User: What is the target, and where does the binder sit on it?

Expert: The target is a cupin domain-containing protein, possibly just one domain of it. The site is a strand and the helical surface beside it, and the binder lays its own first strand along that target strand.

User: Here are the sequences, beginning with the target: MAQEYIKFNDTIIHQPDEFSESFASTSTNDSGRTQDGVAHNTFMFTVENFSFKATHMHPWESAQIMQMIVGQQRFKAHYFSPYYGAWRDDYFYVSQGSISAKTLELGAEDLTDLSFNMICINPL

This is the starting design, a 66-residue minibinder: QTYTLNWNRVQVDGRDVIDFELEVEGEPLSEEELRRIVEAMLRRFGLSPESLPDHEVRVRYRSRRQ

How should I read the results?

Expert: Every structure and every effect on binding comes from a computational prediction, and none is measured. Each variant is compared with the working design, the best so far. Replacements are always in the binder, and the contacts named for them are target residues.

User: What does Q1P/E25I do? Binder Q1 only grazes the target's A101 and K102, and E25 has no steady contact.

Expert: It is predicted to be neutral, so the starting design stays. P1 grazes the same residues and I25 stays clear of the target, suggesting that neither position contributes much.

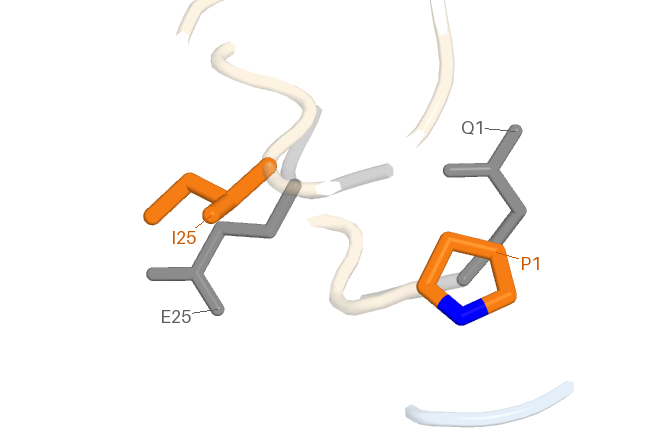
Q1P/E25I, with no target residue near enough to draw; close-ups show old side chains in gray, new ones in orange and target residues in blue. Only one of the repeated predictions is pictured each time, with dashes for its possible hydrogen bonds; some don't hold up in repeat predictions, and the text doesn't count them.

User: And L5Q/R9Y? L5 pairs its backbone with target I99. R9 does so with S95, packs against V70 and S95, and hydrogen-bonds to the backbone of I69, V70, Q72 and V94.

Expert: This is expected to hurt badly and is dropped. No reliable bound arrangement emerges, so new contacts cannot be described. Tyrosine probably cannot replace a flexible, positive side chain among backbone carbonyls, but L5Q may share the blame.

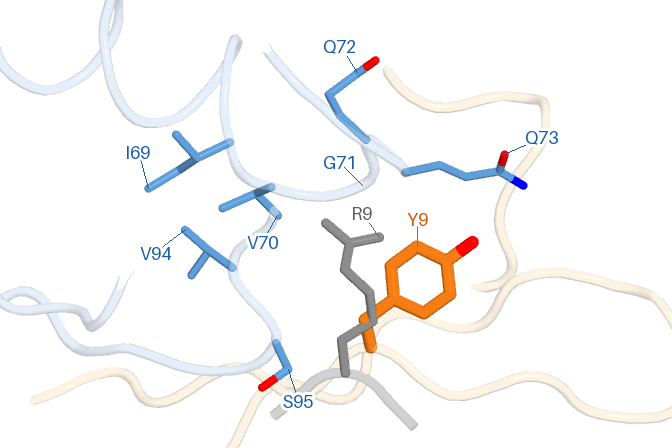
R9Y beside target I69, V70, Q72, V94 and S95.

User: What about F20V/L47I? F20 brushes target V70, while L47 rests on M66 and V70.

Expert: The calculation shows little difference, and the working design stands. V20 loses its light contact, but I47 keeps both partners. One aliphatic side chain seems able to stand in for another here.

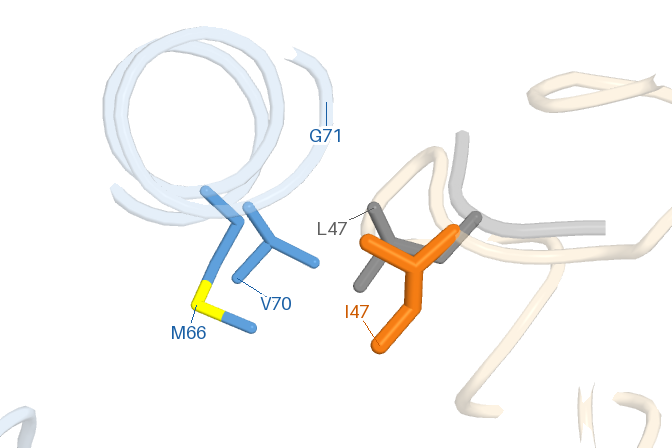
L47I with target M66, V70 and G71.

User: In I18A/G46I, I18 starts against target V70 and G46 just reaches Q67. What happens?

Expert: The variant is strongly disfavored by the calculation and set aside. A18 loses V70, while I46 still only skims Q67. Binder N6 and D16 also lose their hydrogen bonds to target S98 and Q73. Lost hydrophobic cover could be responsible, as could a branched residue in a loop that may need glycine's flexibility.

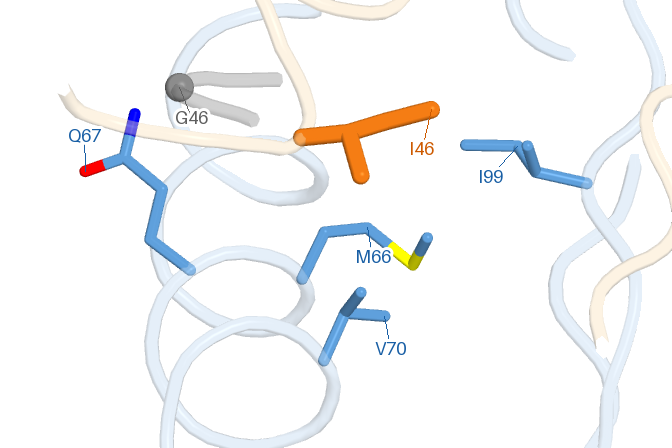
G46I near target M66, Q67, V70 and I99, with the old binder laid onto the new pose.

User: How does W7Y/L47W fare? W7 pairs with the backbone of target G97 and nestles among M66, I69, V70, V94, Q96, G97, S98, L114 and F116. L47 lies on M66 and V70.

Expert: It is predicted to impair binding severely and is not kept. Y7 retains the backbone pairing but packs only against V70, V94 and Q96, whereas W47 keeps leucine's partners. The likeliest cause is that tyrosine, smaller and tipped with a hydroxyl, fills this hydrophobic pocket poorly, though the bulk of W47 may contribute.

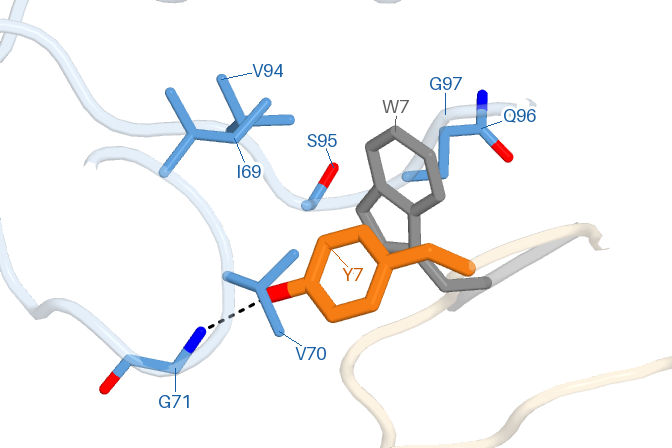
W7Y among target I69, V70, V94, Q96 and G97.

User: Consider I18S/L47I. Both old residues touch target V70, and L47 also touches M66.

Expert: That is expected to hurt, so it is discarded. S18 has no lasting contact, and I47 holds only V70. Since L47I is tolerated alongside F20V, suspicion falls on I18S. Both small replacements at position 18 give up V70, which suggests a need for a sizeable hydrophobic side chain.

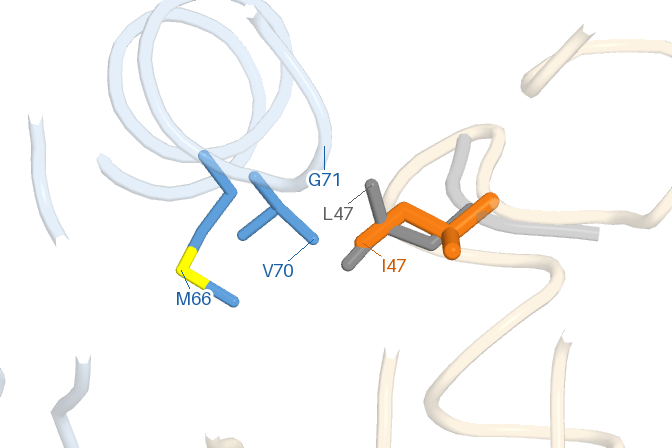
L47I next to target M66, V70 and G71.

User: What of D16N/I37R? D16 hydrogen-bonds to target Q73, and I37 leans on L104.

Expert: It is predicted to be neutral and is not adopted. N16 makes only glancing contact with Q73, so that hydrogen bond looks dispensable. R37 still packs against L104, plausibly through the nonpolar stem of its side chain.

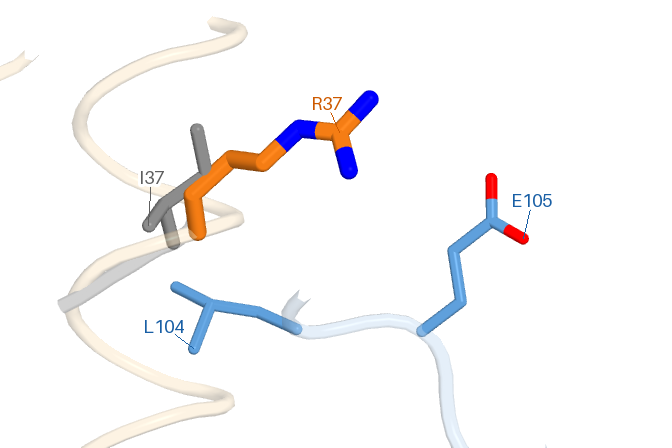
I37R beside target L104 and E105.

User: And N6S/R9K? N6 hydrogen-bonds to target S98, and R9 has its bonds to the backbone of I69, V70, Q72, V94 and S95.

Expert: This is predicted to improve binding and becomes the working design. S6 packs against S98 without the hydrogen bond. K9 keeps all of arginine's contacts except the bond to V94. Lysine's compact positive tip may suit the carbonyls at the end of the target helix, but the two replacements cannot be judged separately.

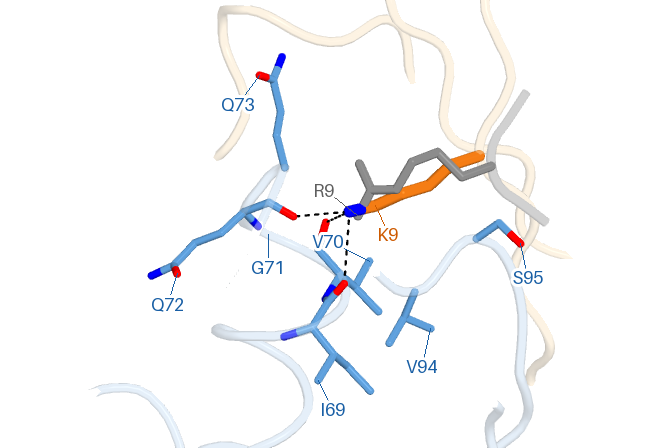
R9K with target I69, V70, Q72, V94 and S95.

User: What does N8R/H55Y do on that background? N8 skims target S95 and Q96, and H55 makes no steady contact.

Expert: It is expected to help, and both replacements are carried forward. R8 lies against Q96 and Y55 against Q73. The longer side chains probably widen the interface by reaching glutamines at its edge, though this variant does not show which matters more.

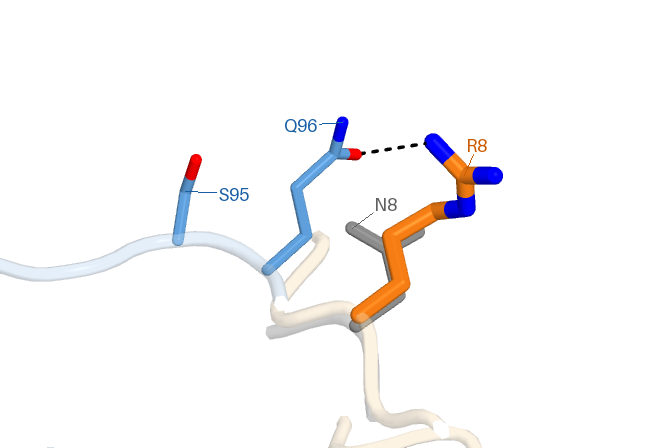
N8R beside target S95 and Q96.

User: What about V12E/R44L? V12 is clear of the target. R44 packs on target P59 and L104 in the starting design, but now only brushes A63 and L106.

Expert: No real change is predicted, so the working design holds. E12 makes no contact, and L44 meets P59, E109 and L111. Meanwhile binder W7 loses touch with target L114 and F116, which may offset the new packing.

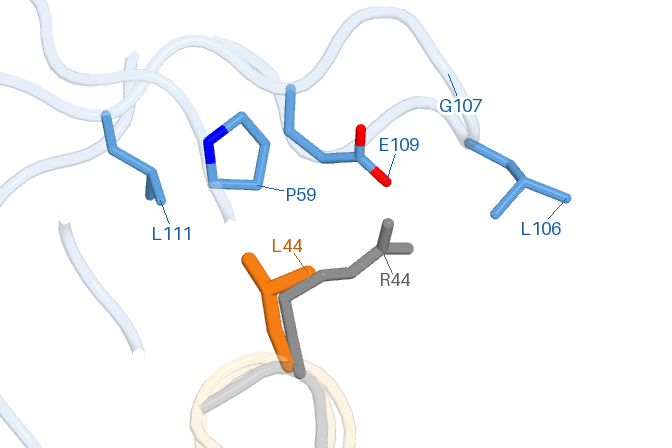
R44L near target P59, L106, E109 and L111.

User: How about T2V/F45D? T2 grazes target S100, A101 and K102. F45 packs against S62, A63 and I99, with a backbone hydrogen bond to Q67.

Expert: The pair is predicted to be deleterious and is left behind. V2 remains peripheral. D45 keeps the backbone bond and touches A63 and M66, but loses S62 and I99. Putting a charge on this largely nonpolar patch in place of an aromatic ring is the probable cost.

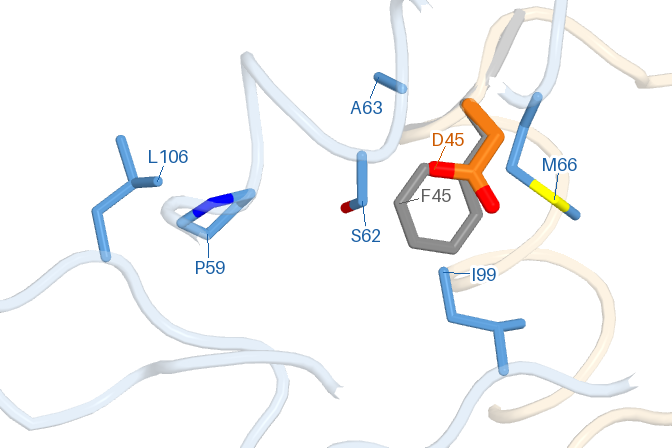
F45D among target S62, A63, M66 and I99.

User: And V10F/R44L? V10 has no stable contact, and R44 just reaches target A63 and L106.

Expert: The calculation finds it about level with the working design, which stays. F10 does not engage the target, and L44 rests on P59. Binder F45 gains target L111 and L47 gains Q67, while I37 loses L104, so the changes may roughly cancel.

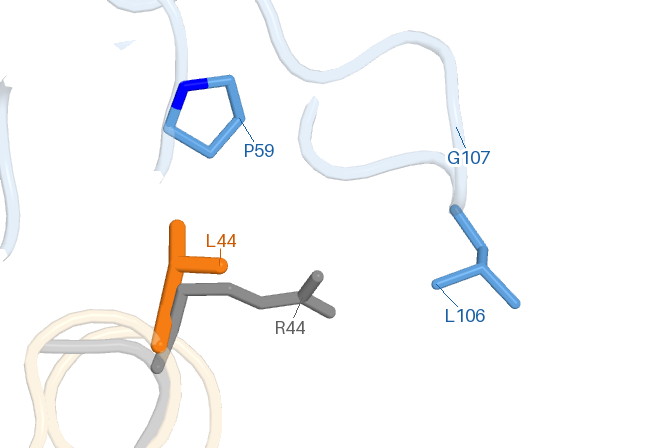
R44L with target P59, L106 and G107.

User: What happens with P28L/R44L? P28 sits in a loop without target contact, and R44 has the same light touch on A63 and L106.

Expert: This variant is favored by the calculation and becomes the working design. L44 again meets P59, with the same gains and loss nearby, and binder Y3 adds packing on target A101. L28 makes no contact. Because R44L is neutral in its other pairings, P28L may act indirectly through the binder's fold, but the contacts do not really explain the gain.

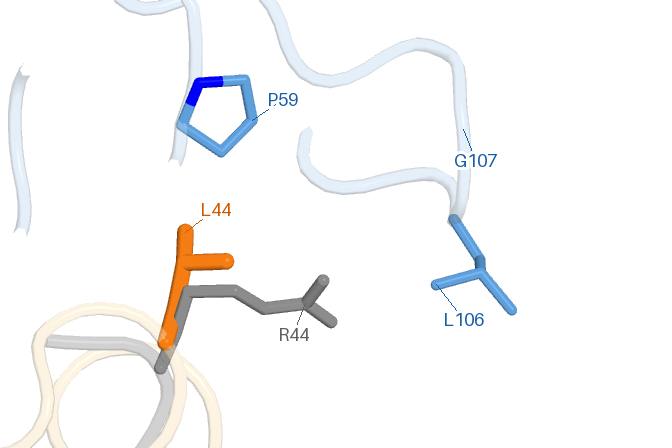
R44L beside target P59, L106 and G107.

User: Take Y3W/L44I. Y3 pairs its backbone with target A101 and packs against A101, K102 and L104, while L44 covers P59.

Expert: It is predicted to impair binding and is not retained. W3 keeps the pairing but trades K102 for T103. I44 loses P59 and only grazes A63. The larger ring may fit less well, or isoleucine, branching close to the helix backbone, may lack leucine's reach.

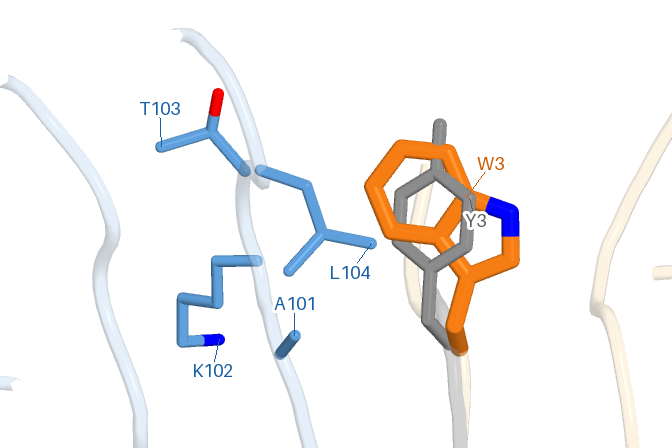
Y3W against target A101, K102, T103 and L104.

User: What about D16N/R36E? D16 has its hydrogen bond to target Q73, and R36 has no steady partner.

Expert: It is expected to make little difference, leaving the working design in place. N16 only brushes Q73, and E36 stays off the target. Binder Y55, which hydrogen-bonds to Q73 in the working design, loses that bond too, so neither bond appears essential.

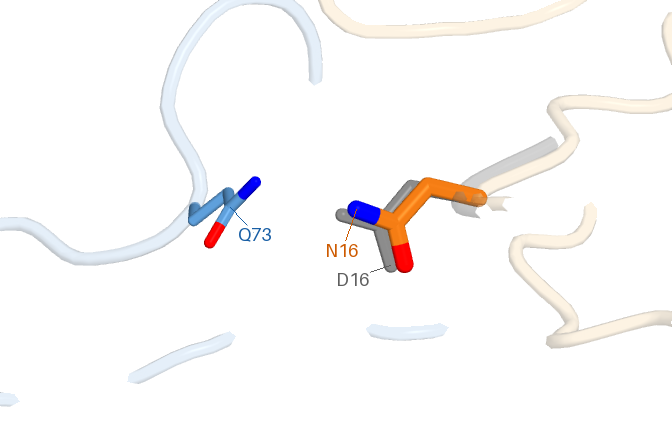
D16N beside target Q73.

User: And L44K/Y55H? L44 sits on target P59, and Y55 both packs against Q73 and hydrogen-bonds to it.

Expert: The calculation disfavors it, and it is dropped. K44 still reaches P59, but H55 loses Q73 altogether. That points to tyrosine's packing as useful, although the charge added at position 44 could also cost something.

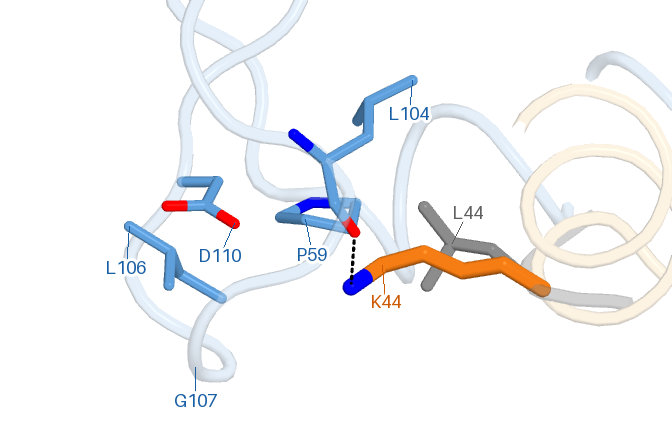
L44K near target P59, L104, L106 and D110.

User: How does T2L/R8H do? T2 lightly touches target A101 and K102, and R8 lies along Q96.

Expert: It is predicted to be neutral, so nothing is carried over. L2 stays at the fringe and H8 keeps Q96. Position 8 apparently does not require arginine.

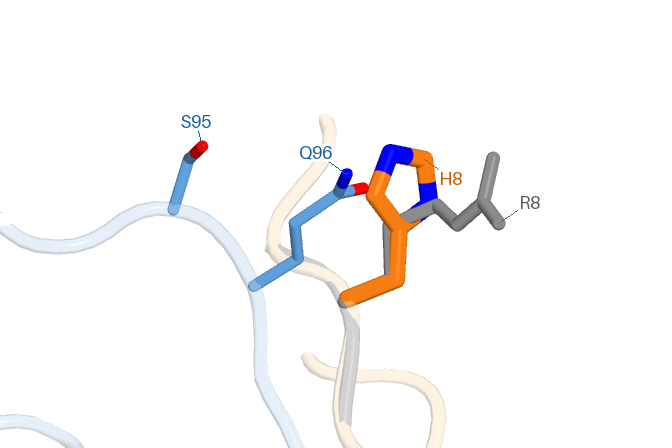
R8H with target S95 and Q96.

User: What about R8N/D16P, where R8 packs on target Q96 and D16 hydrogen-bonds to Q73?

Expert: Binding is expected to stay much the same, and so does the working design. N8 packs against Q96, and P16 loses Q73. Since restoring asparagine has no evident cost, Y55 is the likelier source of the predicted gain from N8R/H55Y.

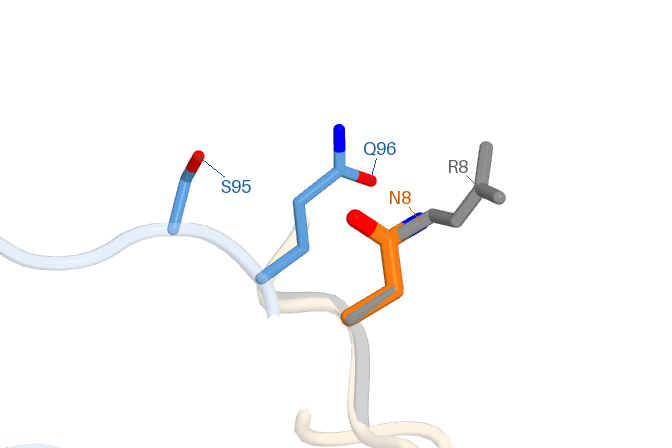
R8N next to target S95 and Q96.

User: And G46L/Y55Q? G46 skims target Q67, and Y55 packs against and bonds to Q73.

Expert: This is predicted to be strongly deleterious and is rejected. L46 packs on Q67, but Q55 leaves Q73 and only grazes G71. Binder L47 also loses Q67, and K9 loses its bond to V70. Both bulky replacements of G46 occur in heavily disfavored variants, suggesting that the loop needs glycine, though each comes with another suspect replacement.

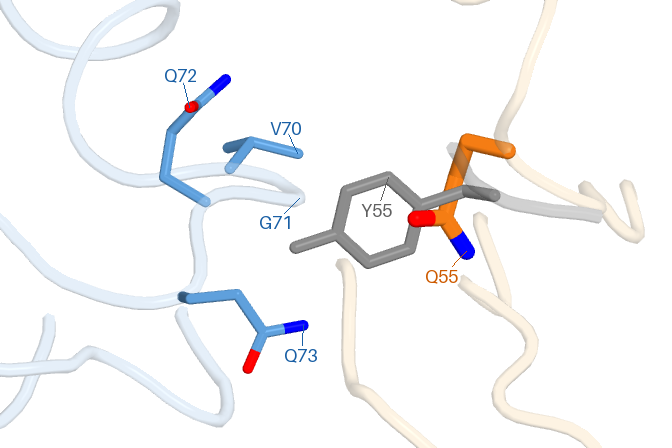
Y55Q near target V70, G71, Q72 and Q73.

User: Which design comes out best overall?

Expert: The one carrying N6S/N8R/R9K/P28L/R44L/H55Y. It is predicted to bind far better than the start, with a confidently modelled interface.

Its sequence is: QTYTLSWRKVQVDGRDVIDFELEVEGELLSEEELRRIVEAMLRLFGLSPESLPDYEVRVRYRSRRQ

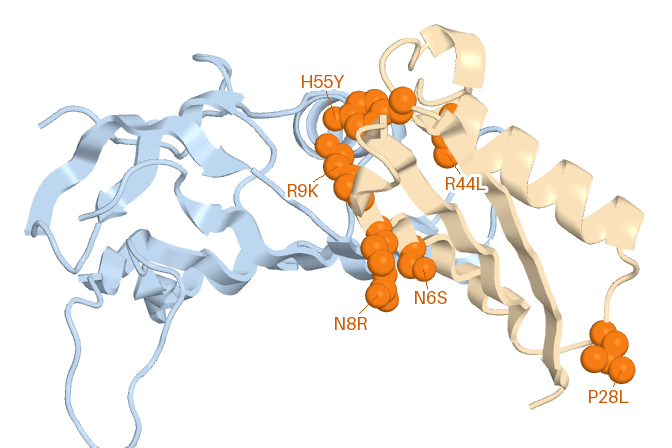
The final complex, with the target pale blue, the binder pale orange and side chains that differ from the start as orange spheres.

User: So what does this target want from a binder?

Expert: The predictions favor a strand whose positions 3, 5, 7 and 9 pair with the backbone of target A101, I99, G97 and S95. On it, they favor tryptophan at 7 to fill the hydrophobic pocket, and a flexible, positive residue at 9 for the backbone carbonyls around target V70. The best design has lysine there, together with serine at 6.

Around that strand, they favor hydrophobic cover: binder I18 on target V70, F45 near M66 and I99, and an aliphatic residue at 47. Tyrosine suits position 55, against target Q73, and position 3, against L104. Leucine fits at 44 but shows no consistent benefit, while positions 2, 8 and 16 look tolerant.

With the caution that every replacement comes paired, the predictions argue against tyrosine at 7 or 9, small residues at 18, a negative charge at 45, bulk in place of G46, and giving up the tyrosine at 55.